The target is a ferredoxin, a member of a family of small iron-sulfur proteins that carry electrons. The site the antibody covers is formed mainly by two cysteine-containing loops and their neighbouring helices, where hydrophobic side chains and exposed backbone lie among acidic residues.

Target sequence: MADLSLKWKQNMHGKMFVDQSCIACDACVLAAPDNFKMDEDEGHAFVSKQPASAEEEAACKEAMDGCPVEAIGDFGEQEEA

Starting antibody Fv: VH: QVQLVQSGGGLVKPGGSLRLSCAASGFTISKYLMSWIRQAPGKGLEWVSDIDVRDGRTEYADFVKGRLTISRDNVKNSMYLHMNSLRVEDTAVYYCARYGRGFDVWGQGTLVTVSA VL: EIVMTQSPGTLSLSPGETATLSCRASQMVNKFVLAWYQQRRGQAPRLLIYGASRRFTDTPDRFRGSGSGTDFILTISRLEPEDFAVYYCQYFYDGRATFGQGTKLEIK

This is the structural model for those sequences.
Amino acid sequence: MADLSLKWKQNMHGKMFVDQSCIACDACVLAAPDNFKMDEDEGHAFVSKQPASAEEEAACKEAMDGCPVEAIGDFGEQEEA
Amino acid sequence: QVQLVQSGGGLVKPGGSLRLSCAASGFTISKYLMSWIRQAPGKGLEWVSDIDVRDGRTEYADFVKGRLTISRDNVKNSMYLHMNSLRVEDTAVYYCARYGRGFDVWGQGTLVTVSA
Amino acid sequence: EIVMTQSPGTLSLSPGETATLSCRASQMVNKFVLAWYQQRRGQAPRLLIYGASRRFTDTPDRFRGSGSGTDFILTISRLEPEDFAVYYCQYFYDGRATFGQGTKLEIK
Repeated sequence: MADLSLKWKQNMHGKMFVDQSCIACDACVLAAPDNFKMDEDEGHAFVSKQPASAEEEAACKEAMDGCPVEAIGDFGEQEEA
Repeated sequence: QVQLVQSGGGLVKPGGSLRLSCAASGFTISKYLMSWIRQAPGKGLEWVSDIDVRDGRTEYADFVKGRLTISRDNVKNSMYLHMNSLRVEDTAVYYCARYGRGFDVWGQGTLVTVSA
Repeated sequence: EIVMTQSPGTLSLSPGETATLSCRASQMVNKFVLAWYQQRRGQAPRLLIYGASRRFTDTPDRFRGSGSGTDFILTISRLEPEDFAVYYCQYFYDGRATFGQGTKLEIK
């Protein structure tokens, strides 16, 4: 499960986030190109746009479910205890 | 420049133990998902185990049944497969591999032969 | 559990021909973590295609991956002598990797 306390600062604020376990594998960018981008210099993906349609919601779920290291969460608006 | 160099392996009797080593150079092993994949003589590739980036979480194929243990030493930039209670059917070439965009870096393979 | 089934088991062709290799998943899979590997005799496997259709670094453009859902294809155009090898598809799911059983591409 992704770790909210380790989310990258580059993520657009919202429910979707990429955490610091990301290995830059491109799977999420390929699945949801409107919502994820790769920062090649830093070596990780980040959320560039929160999903704004049912199609984008489904793509982001596919990106999250397909992450080999579980670096993507959908609870980015939760407050940490 | 990026490479995985394997060592260990050899001939052991059933019930024996062995430790396989995989040393990384040109990248930091703790930043990737790392795996062991084996290939019995004349057979296909079979995933054995992996160890992931965060907190060192591990997964094992069902056939392992607690006999093989993956570990990582971040100081030595190396990964290991600790093999115990070995069986004849464990005879294979064992590869270590890095998972990035697929398994994009492979070691040269280490032969383990389990024979009475 | 997902099983990856490759066909044919063996494909006999001549240099210059086009090879079509199939990989079928037992249920729908996320194509963006589907990959293809080449293994020449006596060598470690090497990555050819990731994300079902993306050529990895140094993969010649005669290698093309396609497919989605349960059916995936590797096409090798204008076969070169060095292309006669064993090919594996591979899928990553729930922290676990699964390989197909392989297709041997041999010279006729």

All contacts and outcomes here are computed from predicted structures, judged at the interface, and none is measured. Numbering is sequential along each chain. Antibody residues carry the prefix VH or VL, and unprefixed residues belong to the target. Each round alters the template, the best design so far, and is compared with it.

Round 1 makes VH p.Arg57Leu in CDR-H2, where the arginine forms a salt bridge with Glu70. Predicted affinity is essentially unchanged, and the template stays. The leucine finds no lasting contact, and VH Arg54 loses its bridge to Asp19, suggesting that neither charge pair contributes much.

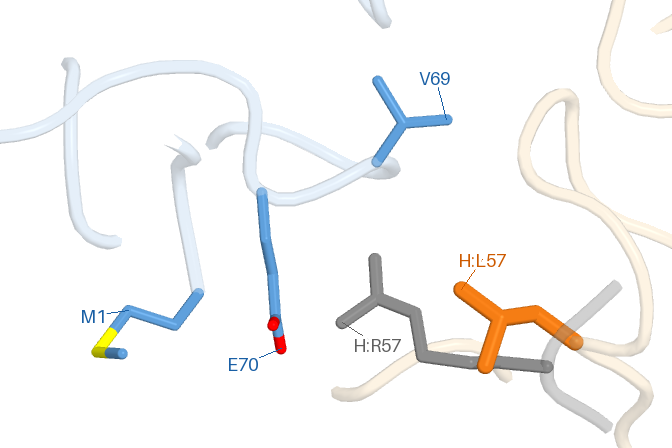
VH p.Arg57Leu with Met1, Val69 and Glu70; close-ups show the old side chain gray, the new one orange and target residues blue. Throughout, dashed lines are the polar contacts of just the one model drawn; the text goes by what most predictions agree on, which may be fewer bonds.

Round 2 tries VL p.Tyr50Leu + VL p.Phe92Val. The framework tyrosine hydrogen-bonds to Asp26, and the CDR-L3 phenylalanine rests on Pro68. Predicted binding is weaker, so both are dropped. Valine still reaches Pro68, but leucine cannot supply the hydrogen bond, which may explain part of the loss.

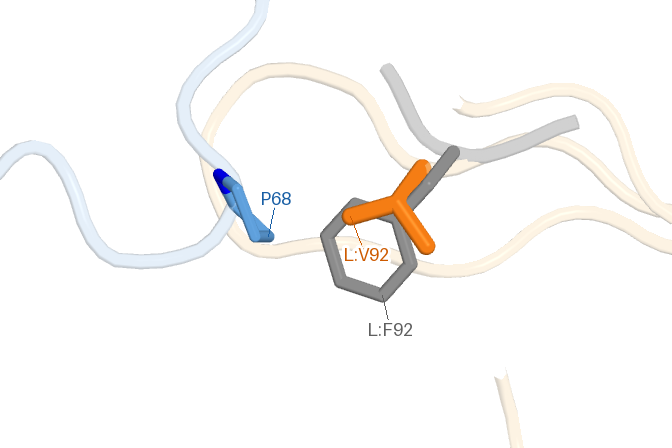
VL p.Phe92Val beside Pro68.

Round 3 introduces VL p.Asn30Phe in CDR-L1, replacing a side chain that hydrogen-bonds to the Glu62 backbone. Predicted affinity increases greatly, and this becomes the template. The ring lies against Ala27, Ala31, Glu62 and Gly66, while VH Tyr99 gains contact with Ile23 and VL Val33 with Pro68. The small residues of these two helices probably leave a shallow surface where an aromatic ring is worth more than the polar bond.

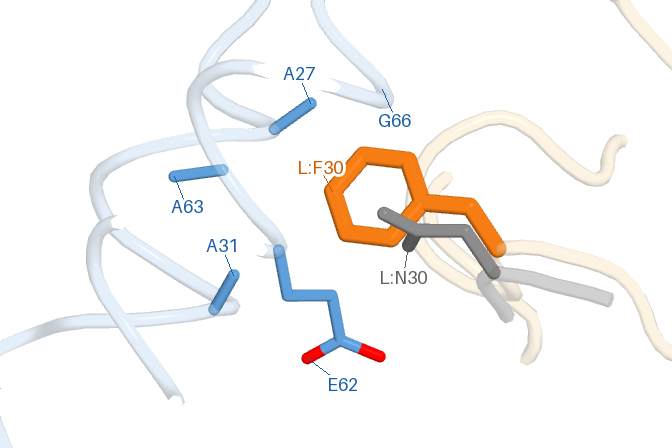
VL p.Asn30Phe among Ala27, Ala31, Glu62 and Gly66.

Round 4 pairs VL p.Tyr50Val + VL p.Arg54Lys. The tyrosine now only grazes Asp26 and Leu30, and the CDR-L2 arginine leans on Leu30. The variant is a poorer predicted binder and is set aside. Lysine keeps the Leu30 contact, valine has no stable partner, and VH Arg54 loses a hydrogen bond to Ser21. Even a lightly engaged tyrosine may help support the interface.

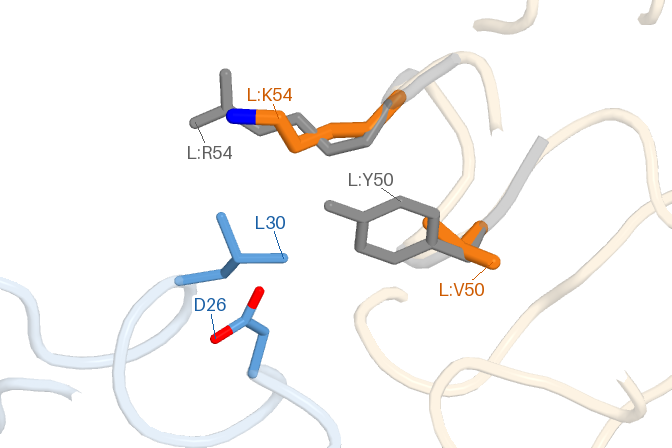
VL p.Tyr50Val + VL p.Arg54Lys near Asp26 and Leu30.

Round 5 combines VH p.Arg54Ile + VH p.Arg101Glu + VL p.Arg54Gly. VH Arg54 bonds with Asp19 and Ser21, and VL Arg54 touches Leu30. VH Arg101, in CDR-H3, lies against Cys25 and forms salt bridges with Asp26 and Glu40. Predicted affinity decreases sharply, and the template stands. Isoleucine contacts Leu6 and Ser21, glycine gives up Leu30, and glutamate puts a negative charge beside Asp26. That switch from attraction to repulsion is a likely contributor.

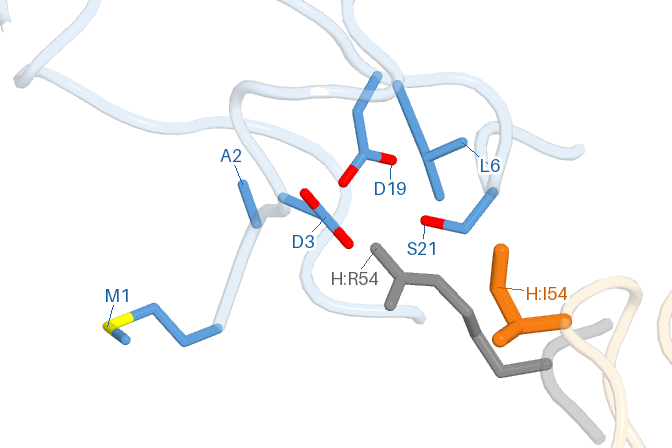
VH p.Arg54Ile with Leu6, Asp19 and Ser21.

Round 6 tests VL p.Phe32Tyr, at a CDR-L1 ring covering Ala27, Leu30 and Ala31. The score is about level, so the template is retained. Tyrosine covers the same residues, and its hydroxyl appears to be tolerated without adding anything.

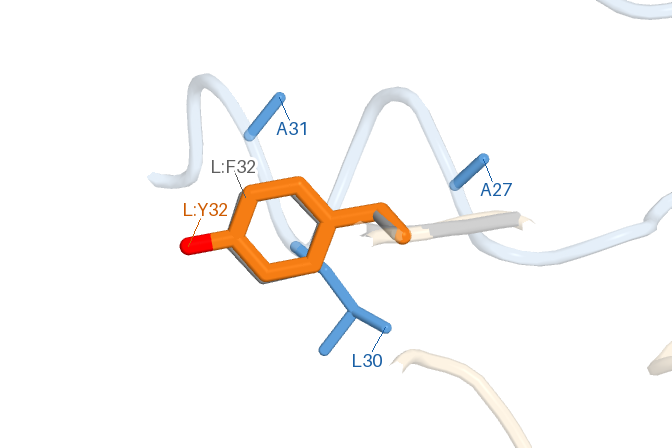
VL p.Phe32Tyr against Ala27, Leu30 and Ala31.

Round 7 makes VL p.Arg54Lys + VL p.Phe92Thr, at residues touching Leu30 and Pro68 respectively. Predicted binding is much the same, and neither is adopted. Both contacts survive. This tolerance points to the loss of VL Tyr50 as the likelier cost in rounds 2 and 4.

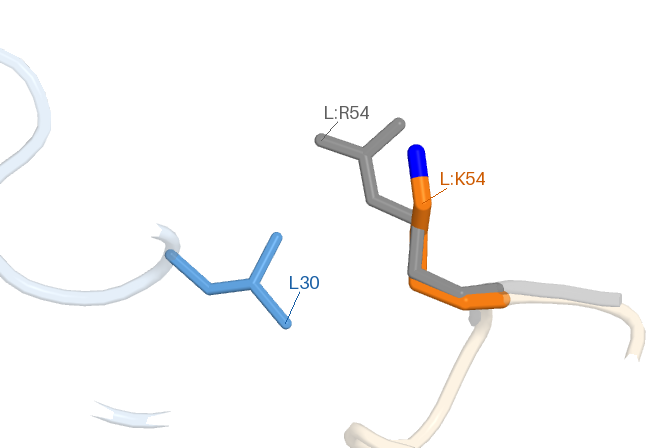
VL p.Arg54Lys beside Leu30.

Round 8 applies VH p.Leu33Phe + VH p.Val53Phe. The CDR-H1 leucine meets Val69, and the CDR-H2 valine meets Ser21. The pair is predicted to impair binding severely and is discarded. VH Phe33 still touches Val69, but VH Phe53 has no settled contact, and other VH residues lose their hold on Ser21, Pro68 and Glu70. The larger rings may displace the surrounding loops.

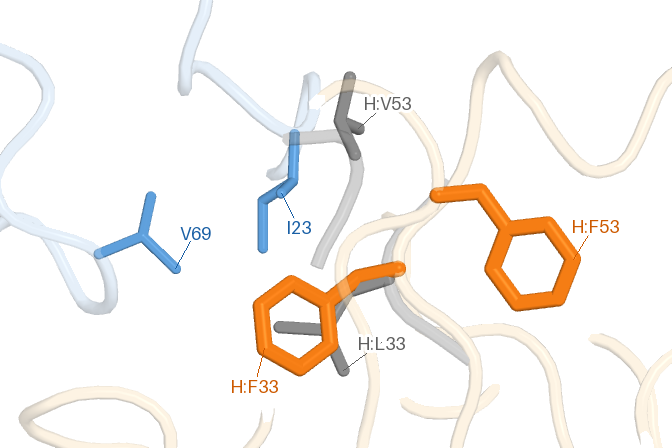
VH p.Leu33Phe + VH p.Val53Phe near Ile23 and Val69, with the old binder overlaid on the new pose.

Round 9 brings VH p.Asp52Asn + VH p.Val53Gln + VL p.Phe92Leu. The aspartate brushes Val69, the valine contacts Ser21, and the phenylalanine contacts Pro68. The design is inferior by the score and is not kept. Glutamine bonds to the Ser21 backbone and reaches Ile23 and Val69, but VH Leu33 loses Val69 and VH Arg57 loses Glu70. The new contacts seem to come at the expense of existing ones.

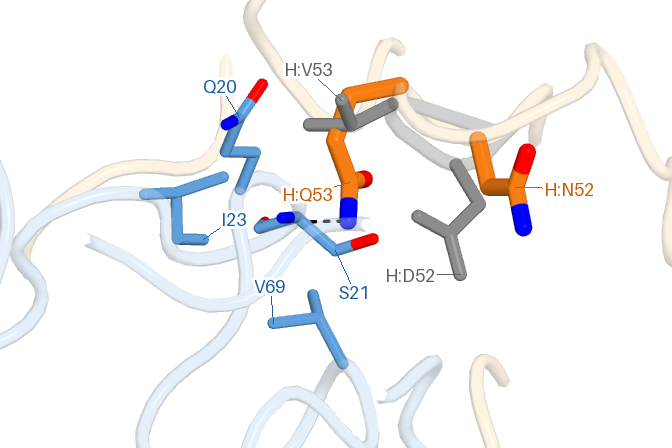
VH p.Asp52Asn + VH p.Val53Gln with Ser21, Ile23 and Val69.

Round 10 tries VH p.Arg101Ala + VL p.Tyr50Phe, replacing the arginine paired with Asp26 and Glu40 and the tyrosine skimming Asp26 and Leu30. Predicted binding is much weaker, leaving the template in place. Alanine hardly reaches Cys25, and phenylalanine only brushes Asp26. The missing salt bridges are the probable cause, although the hydroxyl is removed too.

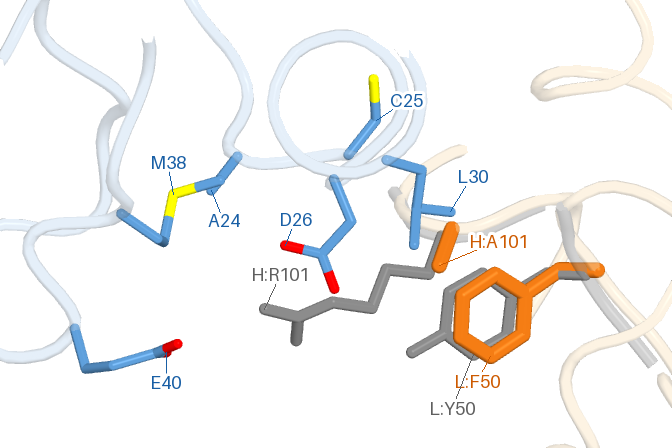
VH p.Arg101Ala + VL p.Tyr50Phe with Cys25, Asp26, Leu30 and Glu40.

Round 11 combines VH p.Leu33His + VH p.Arg101Lys + VL p.Phe32Tyr, at positions facing Val69, the Asp26 and Glu40 pair, and the Leu30 helix respectively. The result is a far poorer predicted binder and is dropped. Histidine and tyrosine preserve their contacts, and CDR-L3 gains hydrogen bonds to the target backbone, but lysine bridges only to Asp26. Arginine's broad guanidinium group may be needed to span both acids.

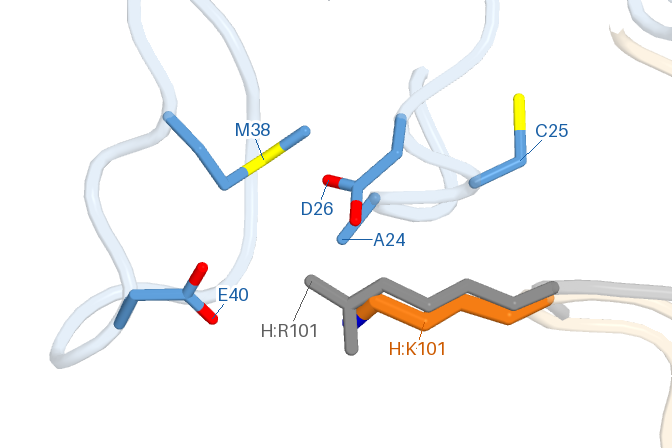
VH p.Arg101Lys with Cys25, Asp26 and Glu40.

Round 12 makes VH p.Leu33Met + VH p.Arg57Leu + VL p.Phe32Leu, changing the partners of Val69, Glu70 and the Leu30 helix. Predicted affinity decreases steeply, and none is kept. The complex cannot be modelled with confidence, so contacts offer no explanation.

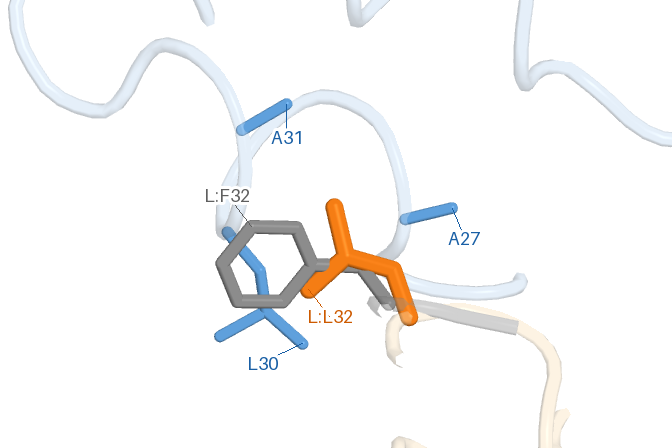
VL p.Phe32Leu with Ala27, Leu30 and Ala31.

Round 13 tests VH p.Leu33Tyr alone, again at the Val69 contact. It is predicted to impair binding, so leucine stays. Tyrosine still meets Val69, but the bridge from VH Arg57 to Glu70 disappears. Since that bridge seemed dispensable in round 1, an awkward fit of the ring may matter more.

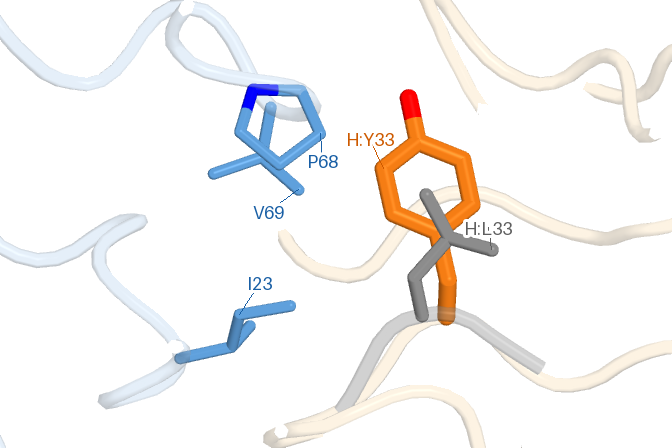
VH p.Leu33Tyr near Ile23, Pro68 and Val69.

Round 14 pairs VH p.Tyr99Gly + VL p.Val33Asn. The CDR-H3 tyrosine lies on Ile23 and Pro68, and the CDR-L1 valine also touches Pro68. Predicted binding is stronger, and both enter the template. Asparagine keeps Pro68 and hydrogen-bonds to the Gly66 backbone, while glycine only grazes Ile23. VL Tyr93 bonds to the Asp65 backbone, VH Leu33 shifts from Val69 to Ile23, VH Arg57 releases Glu70, and VL Phe30 leaves Ala27. Removing the ring may let the new bonds form, but neither substitution is tested alone.

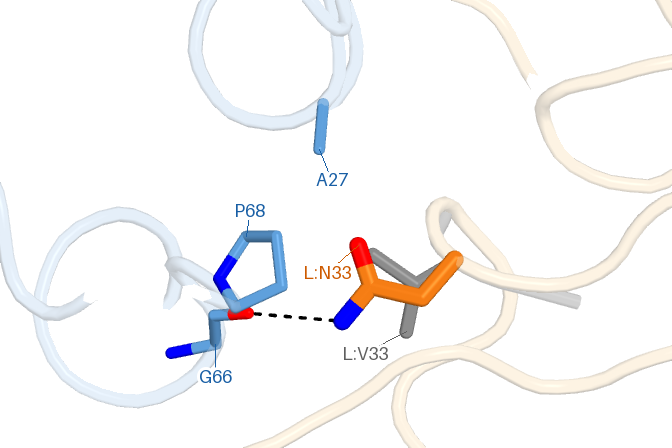
VL p.Val33Asn with Ala27, Gly66 and Pro68.

Round 15 applies VH p.Arg54Phe + VL p.Phe30Tyr + VL p.Arg54His. VH Arg54 now rests on Leu6 and Ser21, VL Phe30 on Ala31, Glu62 and Gly66, and VL Arg54 on Leu30. The variant is far inferior by the score and is discarded. VH Phe54 touches Leu6 and Gln20, VL Tyr30 loses Ala31, and VL His54 scarcely reaches Leu30. Looser coverage of that helix plausibly contributes.

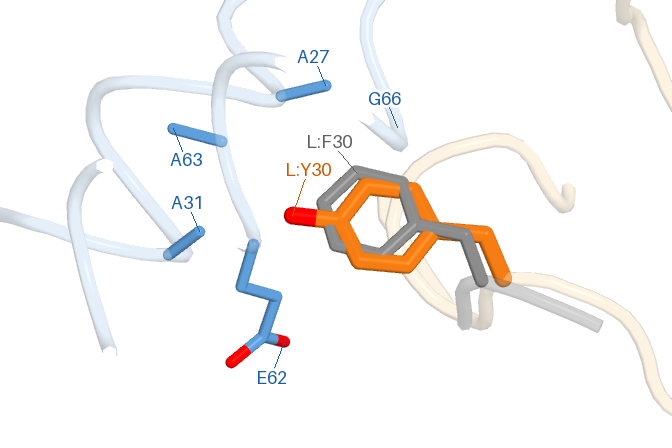
VL p.Phe30Tyr among Ala27, Ala31, Glu62 and Gly66.

Round 16 introduces VH p.Gly100Ser + VL p.Phe32Tyr + VL p.Gly95Phe. The CDR-H3 glycine lightly touches Ile23, Ala24 and Cys25, the phenylalanine covers the Leu30 helix, and the CDR-L3 glycine shares a backbone hydrogen bond with Pro68. Predicted affinity increases, and all three are carried forward. Serine bonds to the backbone of Ile23 and Ala24, while VL Phe95 keeps the Pro68 bond and adds packing against Val69 and Glu70. The tyrosine has unchanged contacts and was neutral in round 6, so the gain probably comes from one or both former glycines.

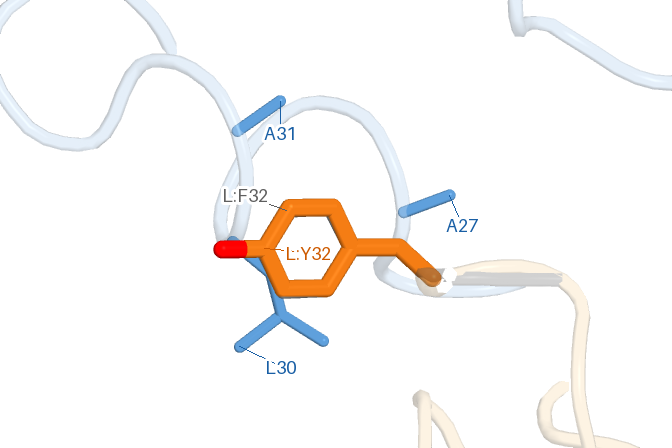
VL p.Phe32Tyr beside Ala27, Leu30 and Ala31.

Round 17 makes VL p.Tyr32Lys, replacing the ring over Ala27, Leu30 and Ala31. Predicted binding is far weaker, and tyrosine stays. Lysine reaches the same residues, but neighbouring VL Phe30 trades Ala31 and Glu62 for Asp65. A flexible, charged side chain probably suits this nonpolar patch poorly and gives the adjacent ring less support.

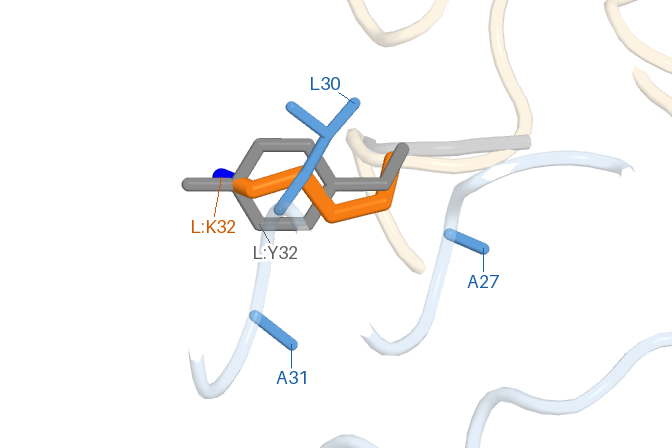
VL p.Tyr32Lys against Ala27, Leu30 and Ala31.

The best design is the template from round 16, a far better predicted binder than the starting antibody, with a confidently modelled interface. It carries VH p.Tyr99Gly + VH p.Gly100Ser + VL p.Asn30Phe + VL p.Phe32Tyr + VL p.Val33Asn + VL p.Gly95Phe.

Final sequence: VH: QVQLVQSGGGLVKPGGSLRLSCAASGFTISKYLMSWIRQAPGKGLEWVSDIDVRDGRTEYADFVKGRLTISRDNVKNSMYLHMNSLRVEDTAVYYCARGSRGFDVWGQGTLVTVSA VL: EIVMTQSPGTLSLSPGETATLSCRASQMVFKYNLAWYQQRRGQAPRLLIYGASRRFTDTPDRFRGSGSGTDFILTISRLEPEDFAVYYCQYFYDFRATFGQGTKLEIK

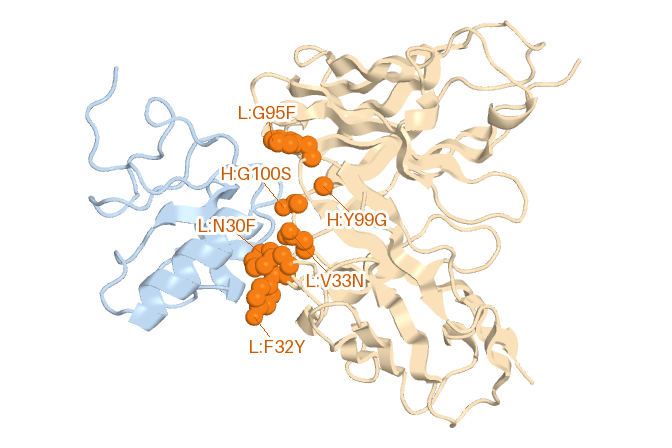
The final complex, with the target pale blue, the binder pale orange and side chains that differ from the start as orange spheres.

For this target, the predictions favor aromatic rings over the helical surface: phenylalanine at VL 30, the one large gain traced to a single substitution, and phenylalanine or tyrosine at VL 32. They favor arginine at VH 101 between Asp26 and Glu40, tyrosine at VL 50 and leucine at VH 33. They also favor short polar side chains that reach the target backbone, VL Asn33 and VH Ser100, together with glycine at VH 99 and a ring at VL 95, although these are tested only in combination.

The changes to avoid are lysine at VL 32 and a ring at VH 33, and, judging from combined substitutions, any of the tested replacements for VH Arg101 or VL Tyr50. Although the target is acidic, its charges appear unequal in value: the bridge to Glu70 can be given up, whereas every variant that disturbs the pairing with Asp26 and Glu40 is a much poorer predicted binder.